The starting design is a 124-residue nanobody modelled against a YheE family protein from Bacillales.

Target sequence: MLTHFQWKNLYSDKGLPGWNVSFYYQKQLYRAIYHPNGTIEWTGNKPLYEEEESLKGSIHELMLYHVYDDK

Starting nanobody: EVQLLESGGGEVQPGGSLRLSCAASGFTFSGAMMSWYRQAPGKQREWVSTISRRGRTAYAESVKGRFTISRDNAKNTLYLQMSSLRAEDTAVYYCARKSSSSDRSRYSDSDYVWGQGTLVTVKP

Predicted complex (target, then binder):
Amino acid sequence: MLTHFQWKNLYSDKGLPGWNVSFYYQKQLYRAIYHPNGTIEWTGNKPLYEEEESLKGSIHELMLYHVYDDK
Amino acid sequence: EVQLLESGGGEVQPGGSLRLSCAASGFTFSGAMMSWYRQAPGKQREWVSTISRRGRTAYAESVKGRFTISRDNAKNTLYLQMSSLRAEDTAVYYCARKSSSSDRSRYSDSDYVWGQGTLVTVKP
């Protein structure tokens, strides 16, 4: 379970894509940059290899829901 | 009641193509974000692709460039066009809708409505 998902514009111009994202997973904080091309770069703790793709999928869906589709 | 019914699975050769369909009922399809997931034998269910209400898409890295998610709101149907299929694509594919009552800051499999799945087998 992923909780407390937050996103913040990477650039001061909020029209430019790119976000710092953060969330908790198994009570550990993760931080990443969600790049304009959809790549995800971990900037803090890196998830376990076997969990990484699942967490990336969750981030993609949350970004679609909150950023690209929420108006 | 929300219902999702997948179809179009089957056996294919490597490099082949399939188109999966998901017939949706019991909710306003055009207002929902829709996803495909898959589960290979002995593995956890993994995200494949998501399409937003407005048609924006995202893909897992392992399928990007080979799979295309699309929707037909007039037919209440979600699609997954699969091409250049590989043995690692063998899985049961599930259509999924995120529950509208789920906390927007959370992600859990229990927050989704799932179909029964359709089996895709890519021959070795």
């Amino acid at each position: 379970m992923l909780t407390h998902f937050q996103w913040k514009n990477l650039y001061s111009d909020k029209g430019l894509p790119g976000w710092n994202v953060s969330f908790y997973y198994q009570k550990q904080l993760y931080r990443a940059i969600y790049h304009p091309n959809g790549t995800i770069e971990w900037t803090g703790n890196k998830p376990l290899y076997e969990e990484e793709e699942s967490l990336k999928g969750s981030i993609h869906e949350l970004m679609l829901y909150h950023v690209y589709d929420d108006k | 009641e929300v219902q999702l019914l997948e179809s179009g699975g089957g056996e294919v050769q490597p490099g082949g193509s399939l188109r999966l369909s998901c017939a949706a009922s019991g909710f306003t399809f055009s207002g929902a974000m829709m996803s495909w997931y898959r589960q290979a034998p002995g593995k956890q269910r993994e995200w494949v692709s998501t399409i937003s209400r407005r048609g924006r898409t995202a893909y897992a890295e392992s399928v990007k460039g080979r799979f295309t998610i699309s929707r037909d709101n007039a037919k209440n149907t979600l699609y997954l066009q699969m091409s250049s299929l590989r043995a690692e694509d063998t899985a049961v594919y599930y259509c999924a809708r995120k529950s509208s009552s789920s906390d927007r800051s959370r992600y859990s499999d229990s927050d989704y409505v799932w179909g029964q799945g359709t089996l895709v087998t890519v021959k070795p």

Numbering runs sequentially along each chain. The binder's CDR1, CDR2 and framework cover a helical face of the target, with several side chains hydrogen bonding to target Glu61. CDR2 also reaches target Asp69, while CDR3 pairs its backbone with the target's N-terminal stretch. All structures and effects here come from computational prediction, not measurement. Each candidate is compared with its parent, the best design so far.

The first candidate carries Ala58→Phe in CDR2, where alanine rests against target His60 and Leu64. Predicted affinity decreases relative to the parent. No reliable pose emerges, so contacts cannot explain the loss, and the change is dropped.

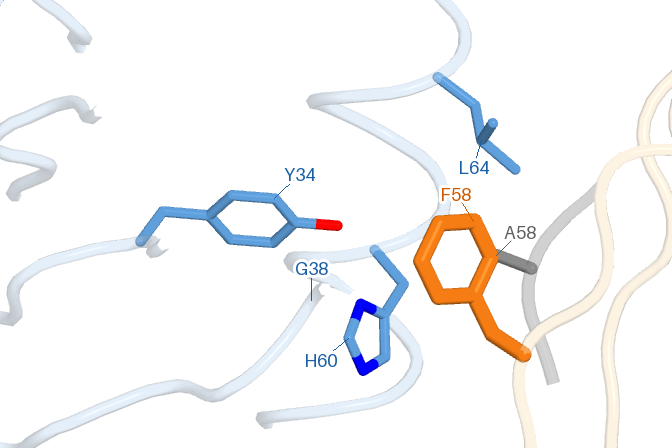
Ala58→Phe near target Tyr34, Gly38, His60 and Leu64, with the old side chain gray, the new one orange and target residues blue. Here and below, any dashes link polar atoms that lie close in one sampled model; the text counts only contacts that most of the models share.

Next, Arg54→Lys alters a residue whose backbone hydrogen bonds to target Asp69, and Ser108→Asp one that touches target Met1. As a result, predicted affinity is neither gained nor lost. Both replacements lie against the same partners, suggesting some tolerance here. The parent stays.

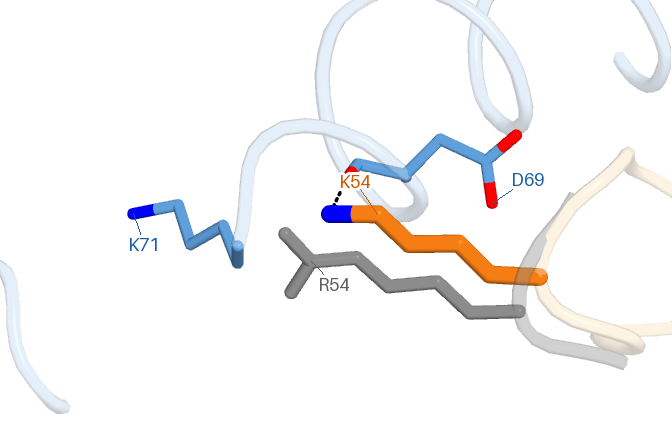
Arg54→Lys beside target Asp69 and Lys71.

With Arg53→Lys, the binder is modified at a residue that meets target Asp69 through packing, a backbone hydrogen bond and a salt bridge. Modelled affinity holds steady. Lysine keeps all but the salt bridge, which therefore seems to add little. The parent is retained.

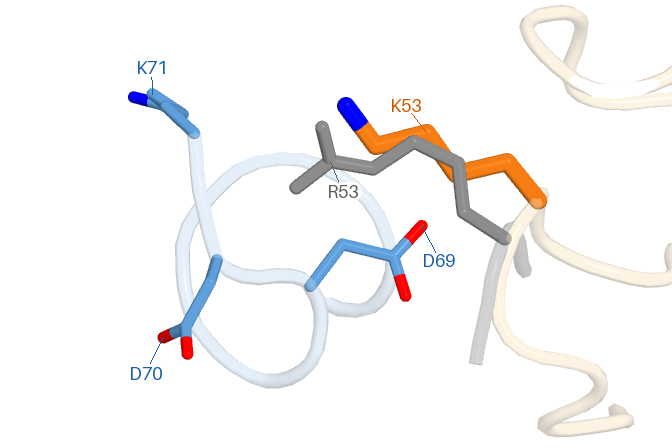
Arg53→Lys with target Asp69, Asp70 and Lys71.

Arg54→Lys, beside target Asp69, now comes with Arg104→Asn in CDR3, where arginine lies against target Tyr65 and His66 and bonds to the latter through its backbone. Together they leave computed affinity about the same, and neither is kept. Lys54 bonds to the backbone of target Asp69, and Asn104 touches only target His66, hinting that the arginine's other contacts are dispensable.

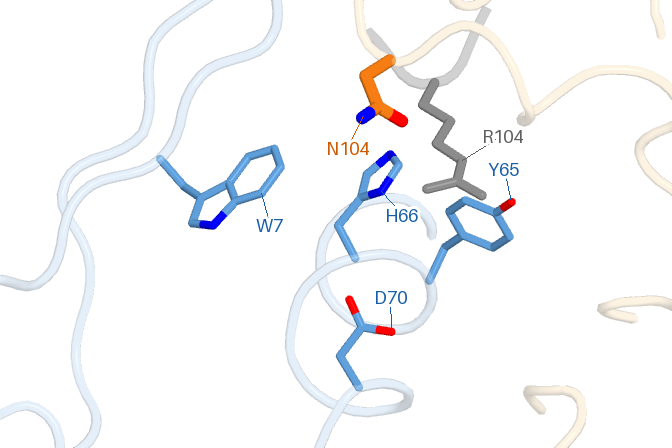
Arg104→Asn among target Trp7, Tyr65, His66 and Asp70.

Ser52→Asp replaces a CDR2 serine that touches and hydrogen bonds to target Asp69. It greatly weakens predicted binding and is discarded. There is no dependable pose, but a larger, negative side chain probably fits poorly beside the target's aspartate.

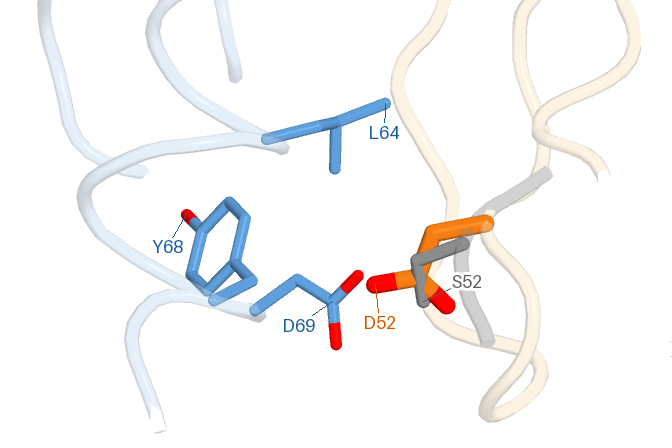
Ser52→Asp near target Leu64, Tyr68 and Asp69.

Ser35→Glu changes a CDR1 hydrogen-bond partner of target Glu61. The prediction for binding is a large loss, so serine stays. The binder cannot be placed with confidence; plausibly the longer side chain crowds the site and pushes two negative charges together.

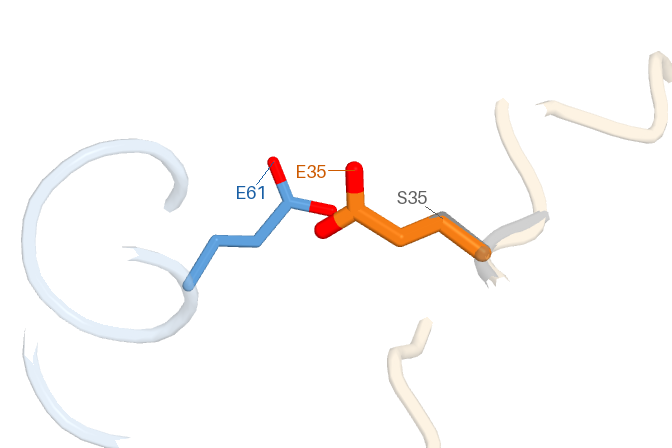
Ser35→Glu laid onto the parent's pose, with target Glu61.

Two CDR3 changes follow: Arg104→Trp, at the contact with target Tyr65 and His66, and Tyr112→Arg, where tyrosine touches and hydrogen bonds to target Glu61. Predicted affinity increases, and this candidate becomes the parent. Trp104 spreads over target Glu61, Leu62 and Tyr65, while Arg112 forms a salt bridge with that glutamate. A broad ring on the helix and a complementary charge may outweigh the hydrogen bonds lost from binder Tyr37 to target Glu61 and from binder Ser105 to target His4. This comparison cannot divide the credit.

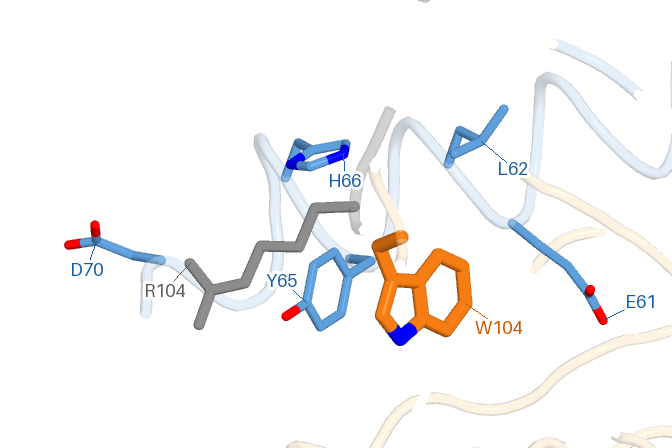
Arg104→Trp with target Glu61, Leu62, Tyr65, His66 and Asp70.

The next candidate combines Met33→Asn, Ala58→Phe and Ser105→Phe. In the parent, the methionine lies against target Glu61, Leu64 and Tyr65, the alanine touches target His60, and the serine only grazes target Leu2, Thr3 and His4. Modelled affinity is gained, and all three changes carry forward.

The pose shifts. Asn33 meets target Leu64, Phe58 covers target Gly38, His60 and Leu64, and Phe105 pairs its backbone with target His4. Binder Thr50 leaves the helix, Ser52 gains contact with target Leu64, and Tyr37 recovers its bond. Since Ala58→Phe alone is unfavorable in the starting design, the ring's fit probably depends on the surrounding residues and pose.

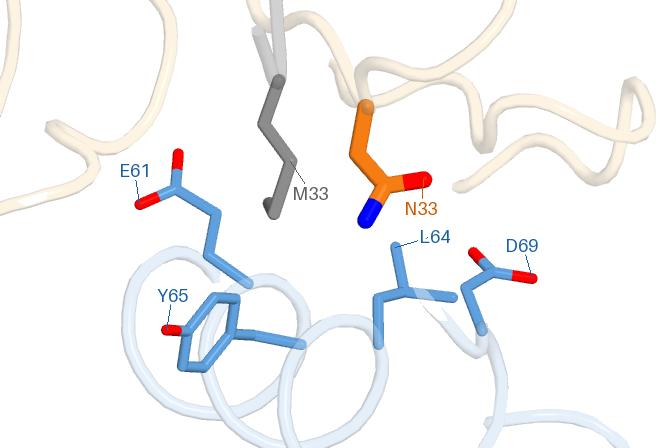
Met33→Asn near target Glu61, Leu64, Tyr65 and Asp69.

Through Arg53→Tyr, the binder is altered at a residue that now simply rests against target Asp69. Expected affinity rises, making this the new parent. Tyrosine touches the same aspartate, so local contacts do not explain the gain. A subtle resettling may contribute: binder Trp104 regains packing against target Glu61, Leu62 and Tyr65, although binder Tyr37 and Phe105 lose their hydrogen bonds and Phe58 leaves target Gly38.

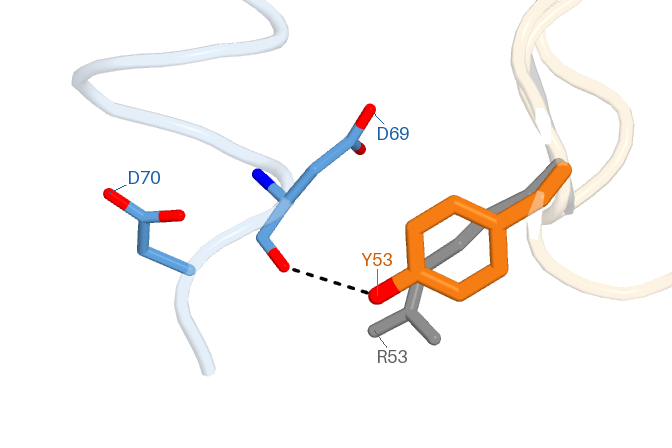
Arg53→Tyr beside target Asp69 and Asp70.

Tyr53→Arg, Trp104→Asn and Arg112→Tyr respectively alter the contact with target Asp69, the ring on the target helix and the salt bridge to target Glu61. Introduced together, they severely compromise predicted affinity and are rejected. Arg53 bonds to the backbone of target Asp69, Asn104 retains target Tyr65 and His66, and Tyr112 merely touches target Glu61. Binder Tyr107 also loses its bond to that glutamate, suggesting that the center of the interface loosens.

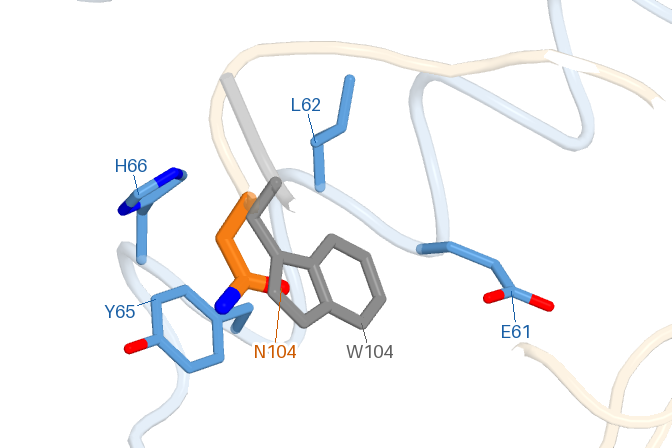
Trp104→Asn with target Glu61, Leu62, Tyr65 and His66.

Arg56→Leu replaces a CDR2 side chain that hydrogen bonds to the backbone of target Pro36. It sharply weakens computed binding, so arginine remains. Leucine settles against target Tyr68, and binder Trp104 loses its helix packing. The likely cost is that leucine's side chain cannot donate a hydrogen bond to the target loop.

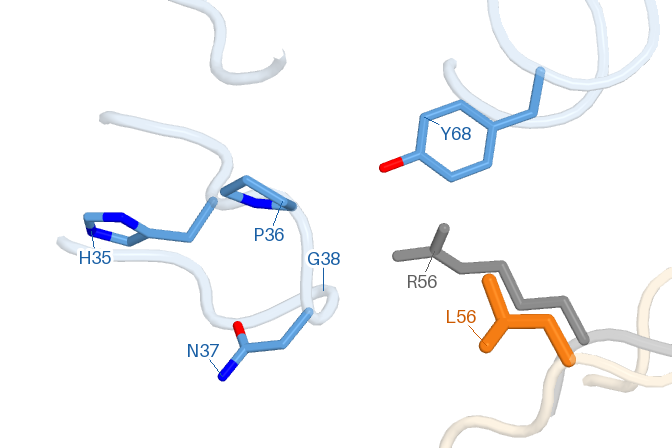
Arg56→Leu near target His35, Pro36, Asn37, Gly38 and Tyr68.

Phe105→Thr exchanges a ring that lies against target His66. The predicted result is a large loss of binding, and the parent stands. Threonine pairs its backbone with target His4 and Phe5, but the ring contact disappears and binder Trp104 slips off target Glu61 and Leu62. Extra backbone bonds apparently cannot replace this packing.

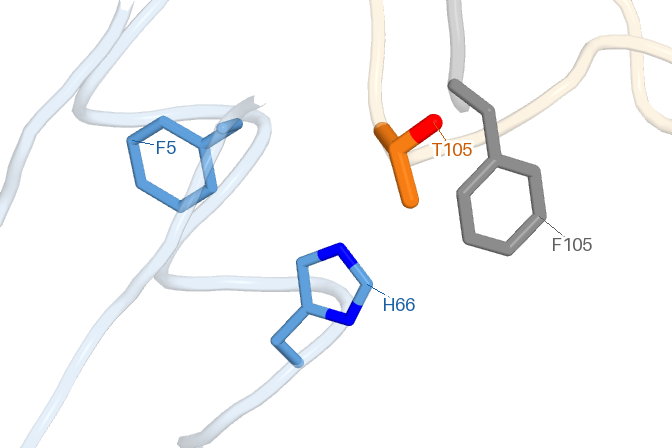
Phe105→Thr with target Phe5 and His66.

Another candidate carries Tyr107→Lys. The tyrosine nestles among target Leu2, Ser58, Glu61 and Leu62, pairing backbones with the first and hydrogen bonding to the glutamate. Predicted affinity decreases steeply, and the change is dropped. No reliable pose results, but a flexible, charged chain presumably cannot fill the ring's partly hydrophobic niche, even with an acid nearby.

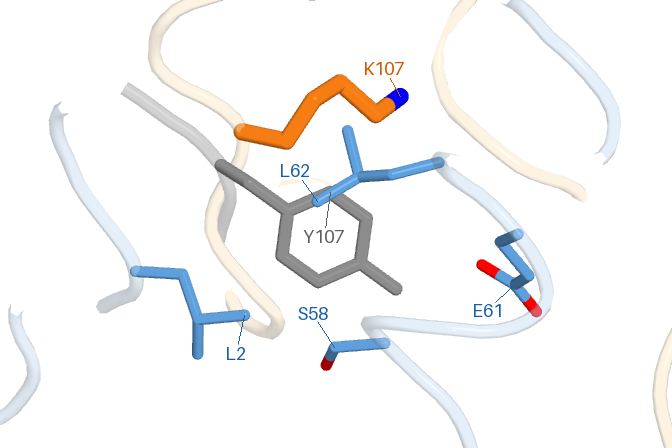
Tyr107→Lys among target Leu2, Ser58, Glu61 and Leu62.

Lys98→Pro changes a CDR3 residue that just brushes target Glu61, while Trp104→Asp replaces the ring over target Glu61, Leu62 and Tyr65. As a result, modelled affinity is reduced, and neither is kept. Pro98 touches target Glu61, but Asp104 finds no consistent partner. Lost packing and charge repulsion are plausible causes, though proline may also reshape the loop.

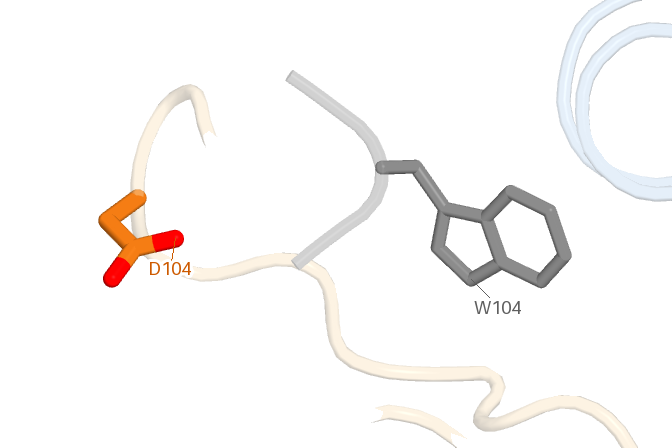
Trp104→Asp with the parent laid onto the new pose, and no target residue close enough to draw.

The binder is next modified through Arg112→Tyr alone, at the salt bridge to target Glu61. Expected affinity falls far below the parent's, so arginine stays. Tyrosine touches and hydrogen bonds to the glutamate, while binder Trp104 loses contact with target Glu61 and Leu62. This isolates position 112, and suggests that a charged partner serves better here than a neutral hydrogen bond.

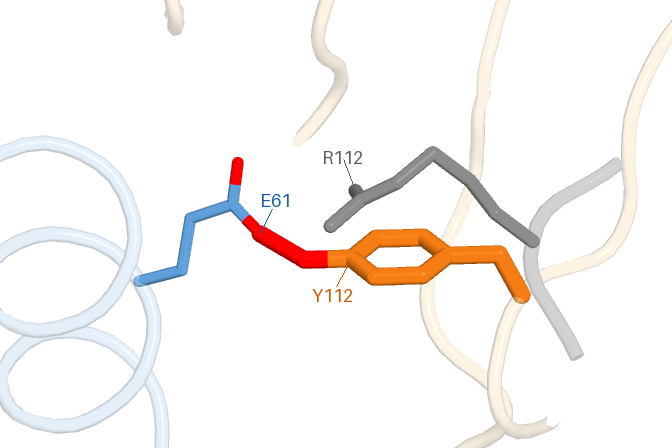
Arg112→Tyr beside target Glu61.

Ser52→Lys, Phe58→Arg and Tyr107→Trp come as a set. The serine touches target Leu64, the phenylalanine target His60 and Leu64, and the tyrosine both the target's N-terminus and its helix. Together the changes badly compromise computed affinity and are set aside. Without a trustworthy pose, no single cause can be assigned: long, charged residues may suit the leucine poorly, and tryptophan may overfill the tyrosine's niche.

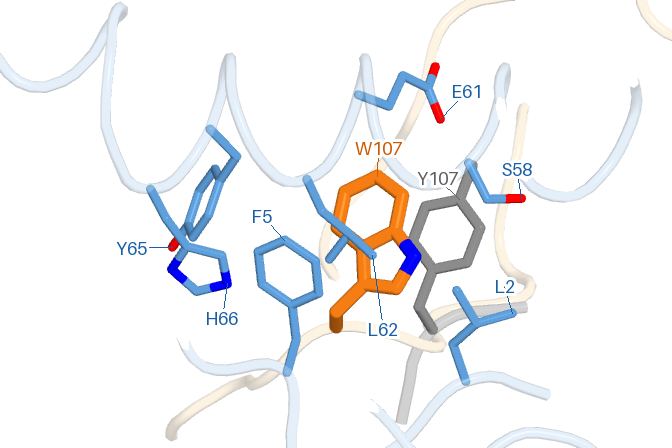
Tyr107→Trp laid onto the parent's pose, with target Leu2, Phe5, Ser58, Glu61, Leu62, Tyr65 and His66.

Tyr53→Thr alters the contact with target Asp69, Phe58→Leu that with target His60 and Leu64, and Arg106→Met that with target Met1 and Thr3. The combination greatly weakens predicted binding and is not kept. The pose is again uncertain; losing two aromatic surfaces could matter, as could losing the charge.

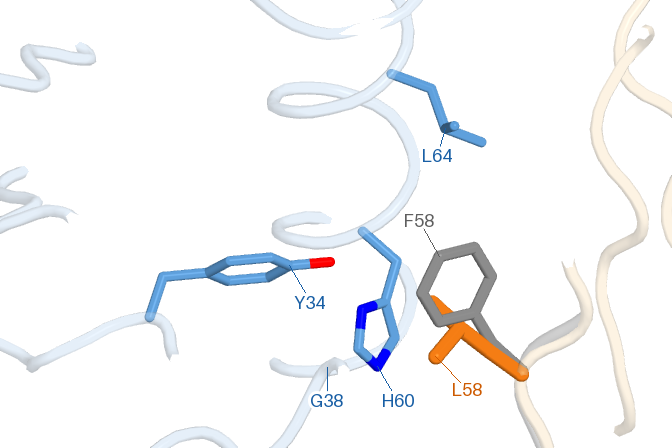
Phe58→Leu laid onto the parent's pose, with target Tyr34, Gly38, His60 and Leu64.

The best design of the series carries Met33→Asn, Arg53→Tyr, Ala58→Phe, Arg104→Trp, Ser105→Phe and Tyr112→Arg. It is predicted to bind far better than the start, with a confidently modelled interface.

Final nanobody: EVQLLESGGGEVQPGGSLRLSCAASGFTFSGANMSWYRQAPGKQREWVSTISYRGRTFYAESVKGRFTISRDNAKNTLYLQMSSLRAEDTAVYYCARKSSSSDWFRYSDSDRVWGQGTLVTVKP

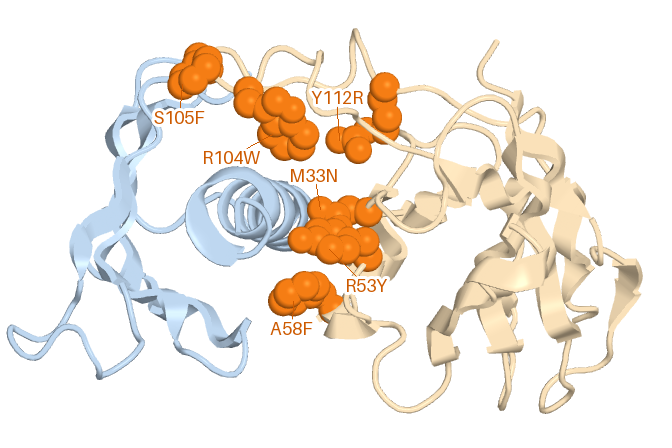
The final complex, with the target pale blue, the binder pale orange and side chains that differ from the start as orange spheres.

Against this target, the predictions favor a binder built around target Glu61 and the hydrophobic helix surface beside it. In CDR3, that means arginine at 112 to pair with the glutamate, tyrosine at 107 to bridge helix and N-terminus, and an aromatic ring at 105 against target His66. In CDR2, they favor a long hydrogen-bond donor at 56 and tyrosine over arginine at 53. Binder Trp104 and Phe58 cover the helix and Asn33 ends up bonded to target Asp69, although support for these three comes only from combined changes.

The predictions also favor keeping binder positions 35 and 52 small and neutral. They argue against placing acids near target Glu61 or Asp69, and against trading the interface's aromatic rings for small or charged side chains.